# Replacements in a nanobody against a VapC45 PIN-like domain protein

The target is a bacterial VapC45 PIN-like domain-containing protein.

Target sequence: MVNLLNPELRVRDLRKLVAPYLHEVKWDRGVDETSEWVLASHEDNAHKSNLISWLNSKNISGTFEVIITDKAWSNLRYLNWSQLLFGLASYFDQENILIISSDRTWVMEYSPQQIVRFGQW

Starting nanobody, numbered sequentially rather than by an antibody scheme: EVQLVESGGGLVQPGGSLTLSCAASGFTFSSFDMAWYRQAPGKKRELVAGIDTSGNTFYMDSVKGRFTISRDNAKNSVYLQMNSLRAEDTAVYYCAAMDFGPNYKEYWGQGTLVTVSS

Backbone model:
């Protein structure tokens, strides 16, 4: 029962709970089921619509808290799911990012090639 | 036929207050999440505050404690109360409506200019 919201956890502690285990993630199939990656271009309405529909299929509550970080763990923030969805264009930009569930049961990975995947431990 | 019309922008001194309003028509307002975004010259549009259909709110860090988003479903309106304004809050503010359901929809207003200057 991992709780990444524990205020006594430093960034280095959060990294230790997540980064060594990323190779164990089982990535869900994407929208078209031929790849684990989903197109996440914020400039293409069809990509955005497909992405939102696919994310909805994960059944995550809008108030559920997540951690968003760069791959170097130098810029870490807490958001809720609704805030992430409203701000996708801001978060899915020029950096590789990880979005980790606060209970460390799932993770999203965004690449600046404008693709995203969702996986579970 | 879908319209989001912002109002309340203007020139204000640092430390001052403004209330932005957004009147919506042409869609089922109570079924959409509402948000305010802003765009300063030469910068990307950024989320300022949002309010979901259940009334849960969220804010960008730099405006927490200063800005308050609210909605009135009877008047098909969303508001942004802006207090303790700073020069960095200068931007065009946009009202947005988003349906994150299976058929994603987003609607945008034309924007209202807020200038914070002494």
């Amino acid at each position: 029962m991992v709780n990444l919201l524990n205020p006594e956890l430093r960034v280095r502690d959060l990294r230790k709970l997540v980064a060594p285990y990323l190779h164990e993630v089982k990535w869900d199939r994407g929208v078209d089921e031929t790849s684990e990656w989903v197109l996440a271009s914020h400039e293409d309405n069809a990509h955005k619509s497909n992405l939102i529909s696919w994310l909805n299929s994960k059944n995550i509550s809008g108030t559920f808290e997540v951690i968003i970080t760069d791959k170097a763990w130098s810029n870490l923030r807490y958001l809720n799911w609704s805030q992430l969805l409203f701000g996708l264009a801001s978060y899915f930009d020029q950096e590789n990012i990880l979005i980790i569930s606060s209970d460390r049961t799932w993770v999203m990975e965004y690449s600046p090639q404008q693709i995203v995947r969702f996986g579970q431990w | 036929e879908v319209q989001l019309v912002e109002s309340g922008g203007g020139l204000v001194q640092p430390g001052g207050s403004l209330t932005l309003s957004c009147a919506a028509s042409g869609f089922t307002f109570s079924s959409f999440d509402m948000a305010w975004y802003r765009q300063a010259p030469g910068k990307k549009r950024e989320l300022v505050a949002g309010i979901d259909t259940s009334g849960n709110t969220f804010y960008m860090d730099s405006v927490k404690g200063r800005f308050t988003i609210s909605r009135d479903n009877a008047k098909n309106s969303v508001y942004l109360q802006m207090n303790s304004l700073r020069a960095e809050d200068t931007a065009v503010y946009y009202c947005a409506a988003m349906d994150f359901g299976p058929n994603y929809k987003e609607y945008w207003g034309q924007g209202t200019l807020v200038t914070v200057s002494s």

Nothing here is measured in a lab: the structures and outcomes are all computed predictions.

## Pro102→Asp

For this binder, Pro102→Asp is predicted to help binding. Position 102 lies in CDR3, the third binding loop, where both residues only brush the target's Ser53 and Asn56, so the contacts do not explain the gain. Aspartate may suit these polar neighbours better, or may relax a backbone constrained by proline. This variant becomes the reference, the best design so far and the base for further replacements.

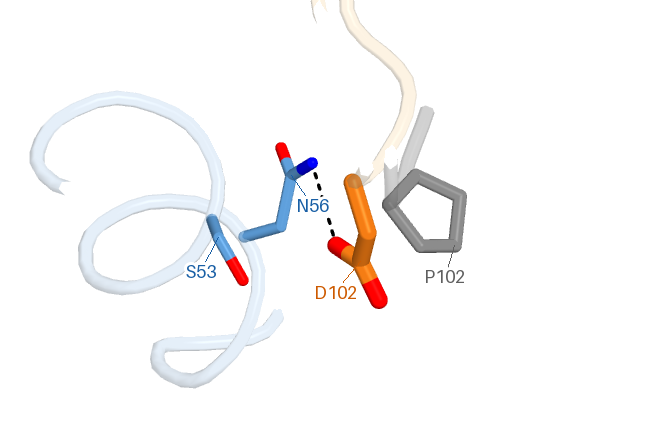
Pro102→Asp, with the old side chain in gray, the new one in orange, and the target's Ser53 and Asn56 in blue. These views use one predicted model apiece and draw its polar contacts as dashes; the text counts only contacts that most of the models share.

## Met34→Val

The Met34→Val variant is predicted to keep about the same affinity. This CDR1 position grazes the target's Phe86 with either side chain, which suggests that methionine's extra length adds little to the interface. The reference keeps Met34.

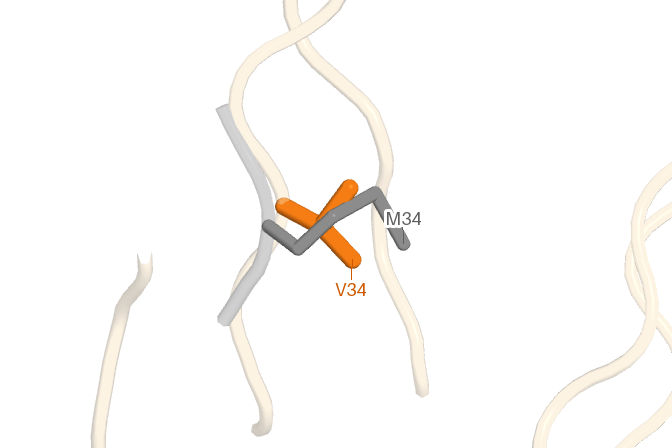
Met34→Val, with no target residue near enough to be drawn.

## Asp33→Leu and Tyr59→Gln

Carrying Asp33→Leu and Tyr59→Gln, the binder is expected to underperform the reference. In CDR1, Leu33 rests against the target's Phe86, as aspartate does. In CDR2, Gln59 gives up tyrosine's light contact with the target's Gln83, and the binder's neighbouring Phe58 loses its packing against the target's Ser82. A disturbed CDR2 could explain the loss, but either replacement might be responsible, and neither is kept.

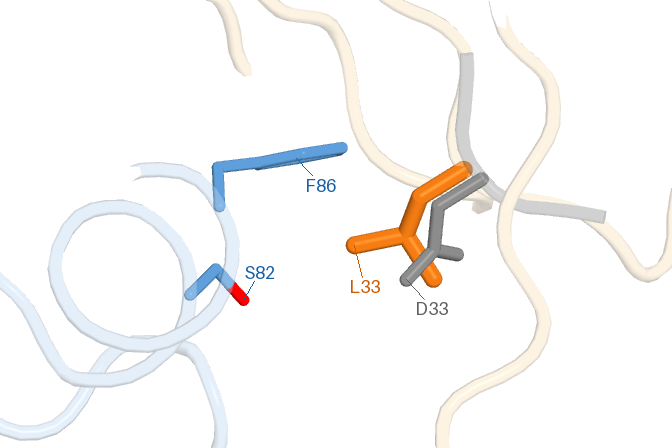
Asp33→Leu beside the target's Ser82 and Phe86.

## Asp102→Ser

The modelled complex between the target and the Asp102→Ser variant is less tight than with the reference. Serine still grazes the target's Ser53 but no longer reaches Asn56. Being small and polar is apparently not enough at this CDR3 position, so Asp102 stays.

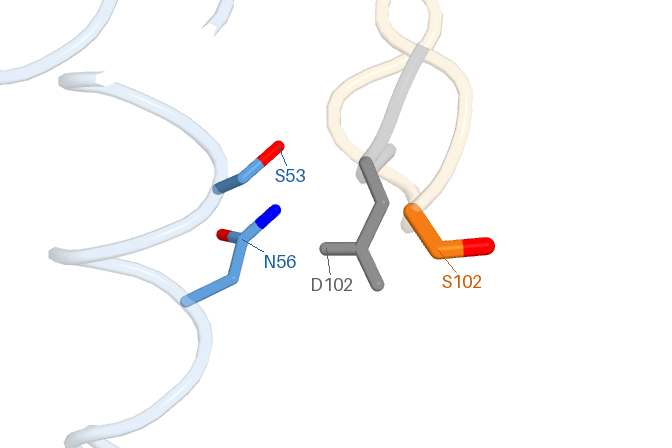
Asp102→Ser with the target's Ser53 and Asn56.

## Phe100→Val and Tyr104→Phe

Together, Phe100→Val and Tyr104→Phe are predicted to hinder binding severely. In the reference's CDR3, Phe100 lies against the target's Ile52, Leu85 and Phe86, and its backbone hydrogen-bonds to Asn56. The binder's Tyr104 covers the target's Lys48, Ser49 and Ile52.

The variant cannot be placed reliably on the target, so its contacts are unknown. Valine offers much less hydrophobic surface at 100, and phenylalanine lacks the hydroxyl at 104, but this pair cannot separate the two effects. Both are dropped.

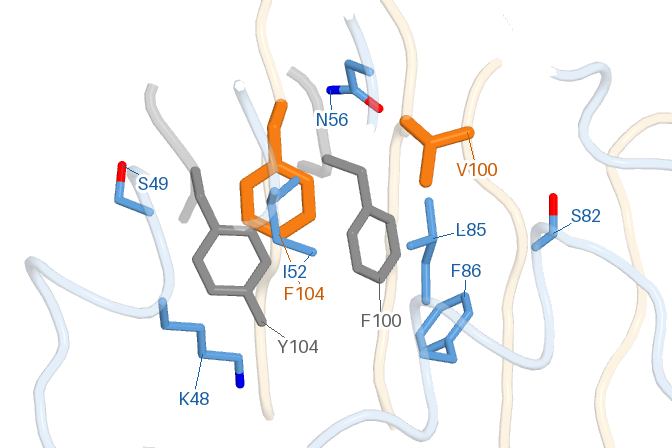
Phe100→Val and Tyr104→Phe among target residues including Lys48, Ile52, Asn56, Leu85 and Phe86.

## Tyr59→His and Phe100→Tyr

The variant with Tyr59→His and Phe100→Tyr loses much of its predicted affinity and has no dependable bound structure. Tyrosine at 100 could push a hydroxyl into the target's greasy Ile52, Leu85 and Phe86 patch, a costly place for an unpaired polar group. However, histidine also alters CDR2 beside the target's Gln83, so the cause remains open. The reference is unchanged.

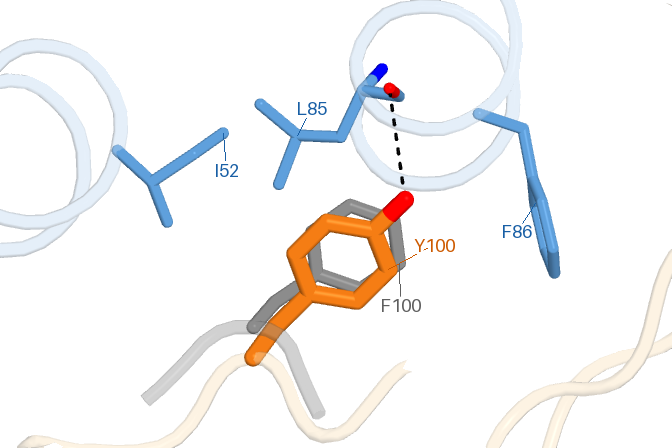
Phe100→Tyr with the target's Ile52, Leu85 and Phe86.

## Asp102→Phe

With Asp102→Phe, the binder falls short of the reference in computed binding. Despite its size, the ring only skims the target's Ser53, and the contact with Asn56 disappears. These polar neighbours probably offer a hydrophobic side chain little, and aspartate is retained.

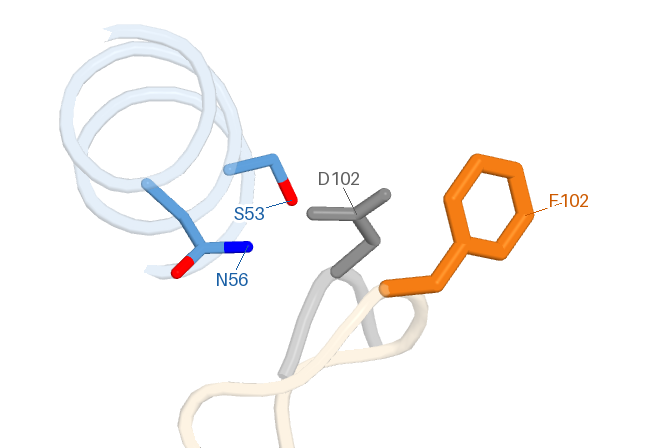
Asp102→Phe near the target's Ser53 and Asn56.

## Asp33→Phe and Tyr104→Asp

The target is predicted to bind the variant with Asp33→Phe and Tyr104→Asp far less tightly than it binds the reference. No trustworthy arrangement of the complex emerges. A ring at 33 might crowd the target's Phe86, while aspartate at 104 removes the broad surface that covers the target's Lys48, Ser49 and Ile52. Either could matter, and neither is carried forward.

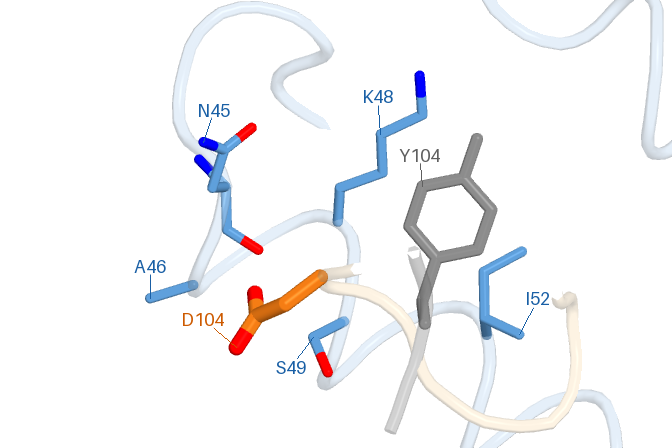
Tyr104→Asp, laid onto the reference's pose, with the target's Asn45, Ala46, Lys48, Ser49 and Ile52.

## Asp102→Ile and Glu106→Asp

For this binder, combining Asp102→Ile with Glu106→Asp greatly hinders modelled binding. In the reference, Glu106 of CDR3 forms a salt bridge with the target's Lys48. Aspartate keeps the charge but is one carbon shorter and may not reach, while isoleucine removes the polar group at 102. The variant's position on the target is too uncertain to check either idea, and both replacements are discarded.

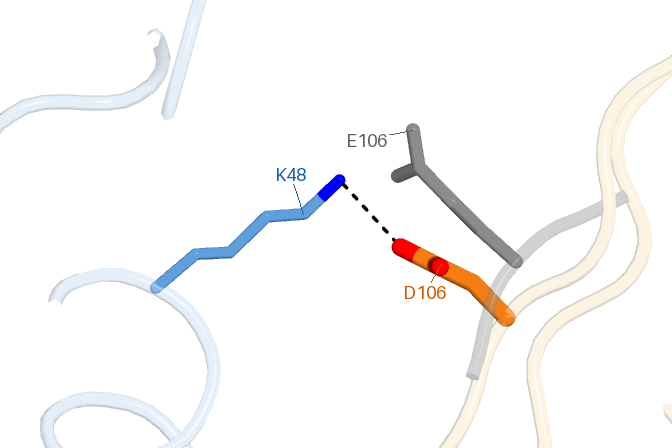
Glu106→Asp with the target's Lys48.

## Tyr104→Met

The Tyr104→Met variant suffers a large loss of predicted affinity, with no reliable binding geometry. This time position 104 changes alone. Methionine is hydrophobic but slender and flexible, so the target's helical surface at Lys48, Ser49 and Ile52 seems to need tyrosine's flat ring, its hydroxyl, or both. Tyr104 stays.

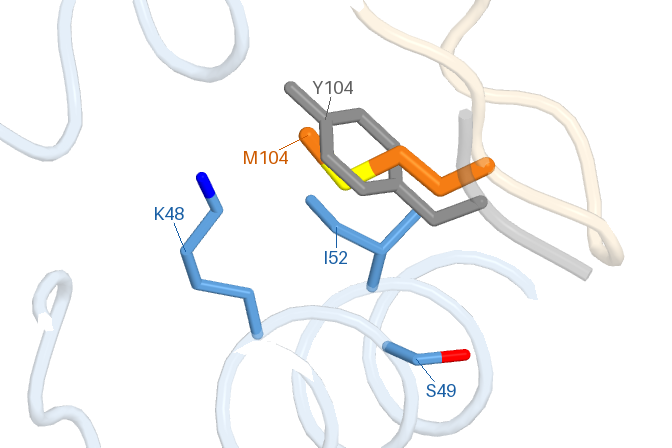
Tyr104→Met beside the target's Lys48, Ser49 and Ile52.

## Phe100→Val and Asp102→Pro

Carrying Phe100→Val and Asp102→Pro, the binder is expected to underperform the reference by a wide margin, and it cannot be confidently positioned. Restoring proline makes this the starting nanobody with only Phe100→Val added. Since the starting design has a defined interface, the likely main cause is the missing ring against the target's Ile52, Leu85 and Phe86. The reference stands.

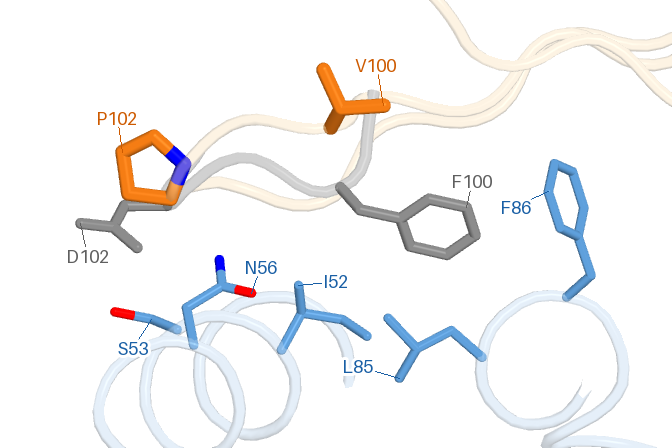
Phe100→Val and Asp102→Pro, laid onto the reference's pose, with the target's Ile52, Ser53, Asn56, Leu85 and Phe86.

## Asp102→Glu

The complex with the Asp102→Glu variant is computed to be less tight than with the reference. Glutamate keeps a faint contact with the target's Ser53 but, like serine and phenylalanine, loses Asn56. Because the charge is unchanged, aspartate's particular length appears to matter, and Asp102 remains.

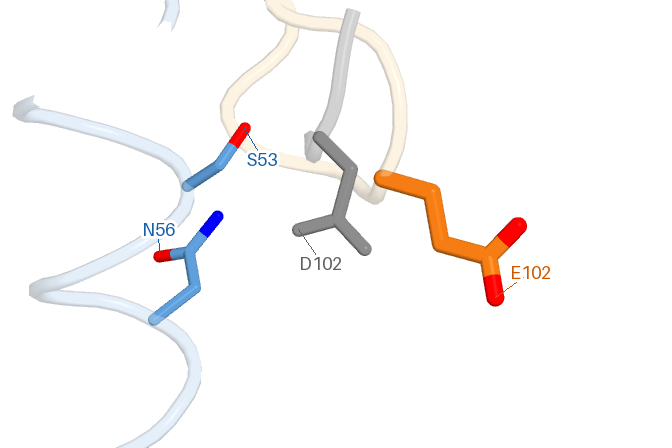
Asp102→Glu with the target's Ser53 and Asn56.

## Tyr104→Glu

For this binder, Tyr104→Glu is predicted to hinder binding sharply, leaving the bound arrangement uncertain. An acid could in principle pair with the target's Lys48, but it seems a poor substitute for a ring that also covers Ser49 and Ile52. The reference keeps its tyrosine.

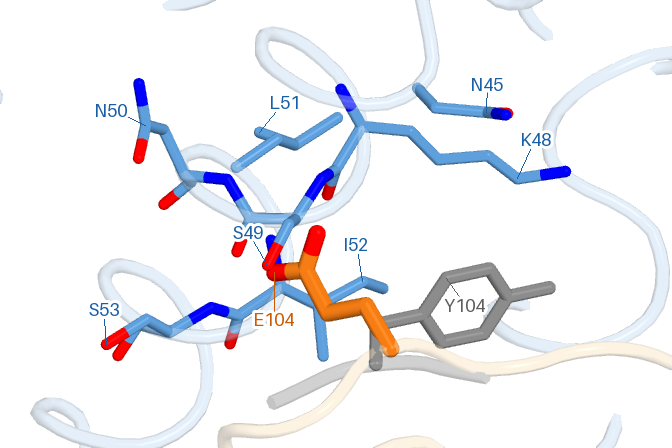
Tyr104→Glu, laid onto the reference's pose, among target residues including Lys48, Ser49 and Ile52.

## Asp52→Thr and Gly101→Thr

The variant with Asp52→Thr and Gly101→Thr gains predicted affinity. In CDR2, the binder's Asp52 has no consistent target contact, whereas threonine brushes the target's Ser82. In CDR3, position 101 lightly touches the target's Ile52 and Asn56 both before and after. Elsewhere, the binder's framework Lys44 gains packing against the target's Asp93.

Threonine might stiffen CDR3, or removing a charge from CDR2 might let the binder settle differently. Neither replacement can be credited alone, and both enter the new reference.

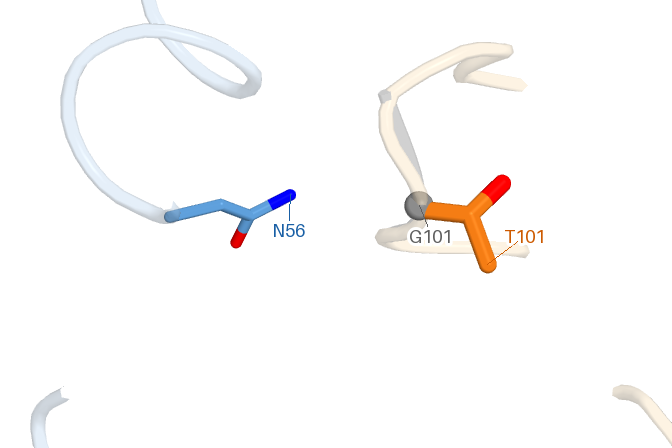
Gly101→Thr beside the target's Asn56.

## Asp33→Gly

With Asp33→Gly, the binder is predicted to outperform the reference. Aspartate presses against the target's Phe86, while glycine hardly meets it. Less contact may help here because a carboxylate beside a hydrophobic ring sheds water without gaining a charged partner. This variant becomes the reference.

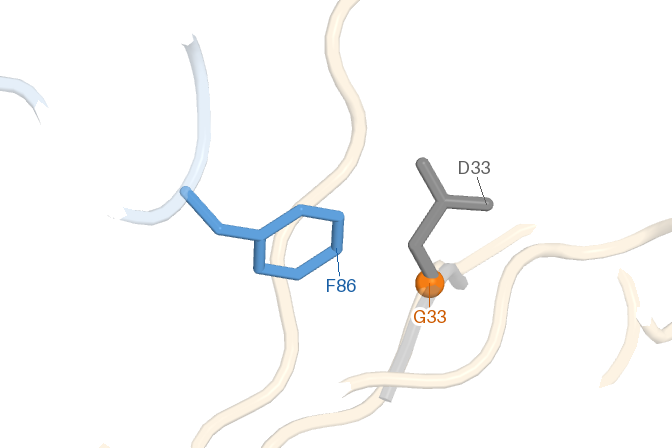
Asp33→Gly with the target's Phe86.

## Phe58→Tyr

The Phe58→Tyr variant forms a weaker modelled complex than the reference does. Both CDR2 rings lie against the target's Ser82, Gln83 and Phe86, and tyrosine also reaches Asn80, so the contacts alone do not account for the loss. Partly burying the hydroxyl may cost more than the added contact returns. Phe58 is retained.

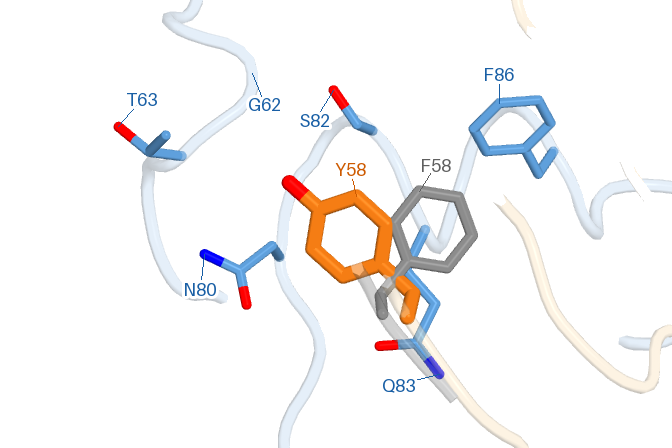
Phe58→Tyr among target residues including Asn80, Ser82, Gln83 and Phe86.

## Met98→Asp

For this binder, Met98→Asp is expected to hinder binding greatly. Both CDR3 side chains sit against the target's Phe86, but aspartate puts a charge where methionine offers a pliable, nonpolar surface. As at position 33, an acid seems a poor neighbour for this ring. The replacement is not kept.

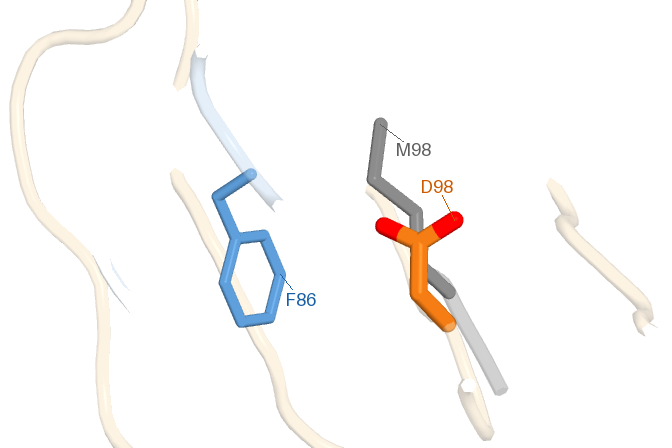
Met98→Asp beside the target's Phe86.

## The final design

The best design carries Asp33→Gly, Asp52→Thr, Gly101→Thr and Pro102→Asp. It is predicted to bind far better than the starting nanobody, and its interface is modelled with confidence.

Final sequence: EVQLVESGGGLVQPGGSLTLSCAASGFTFSSFGMAWYRQAPGKKRELVAGITTSGNTFYMDSVKGRFTISRDNAKNSVYLQMNSLRAEDTAVYYCAAMDFTDNYKEYWGQGTLVTVSS

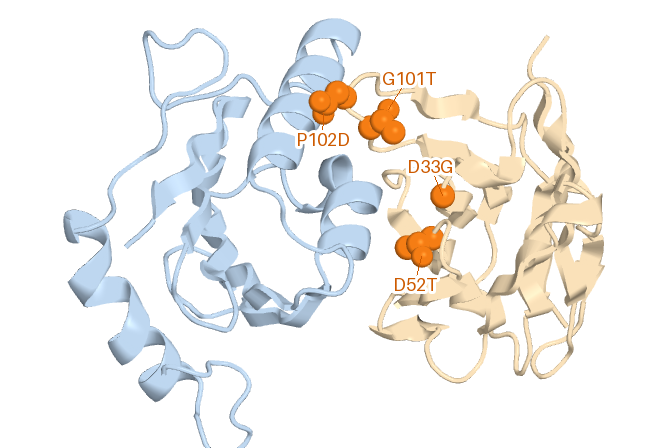
The final complex, with the target in pale blue, the binder in pale orange, and side chains that differ from the start as orange spheres.

## What this target wants from a binder

The predictions favor a hydrophobic cradle for the target's Phe86, built from the binder's Ala35, Leu47, Phe58, Met98 and Phe100. They disfavor added polarity around it: aspartate at 98 is very costly, tyrosine at 58 is worse than phenylalanine, and glycine beats aspartate at 33.

In CDR3, they favor keeping Phe100 and Tyr104, which both meet the target's Ile52. Every variant that alters either ring fares far worse, although the conservative aromatic swaps appear only alongside other replacements. Aspartate is the best residue tried at 102, and in the final model it rests against the target's Ser53 and hydrogen-bonds to Asn56. The binder's Thr52 and Thr101 are supported only as a pair.

Polar links complete the modelled interface. The binder's Lys44 and Glu106 form salt bridges with the target's Asp93 and Lys48, respectively. Its Tyr37 hydrogen-bonds to the backbone of the target's Phe86, and its Tyr59 backbone to the target's Gln83. None of these binder positions is varied alone, so their individual worth is uncertain, but the design the predictions favor most keeps them all.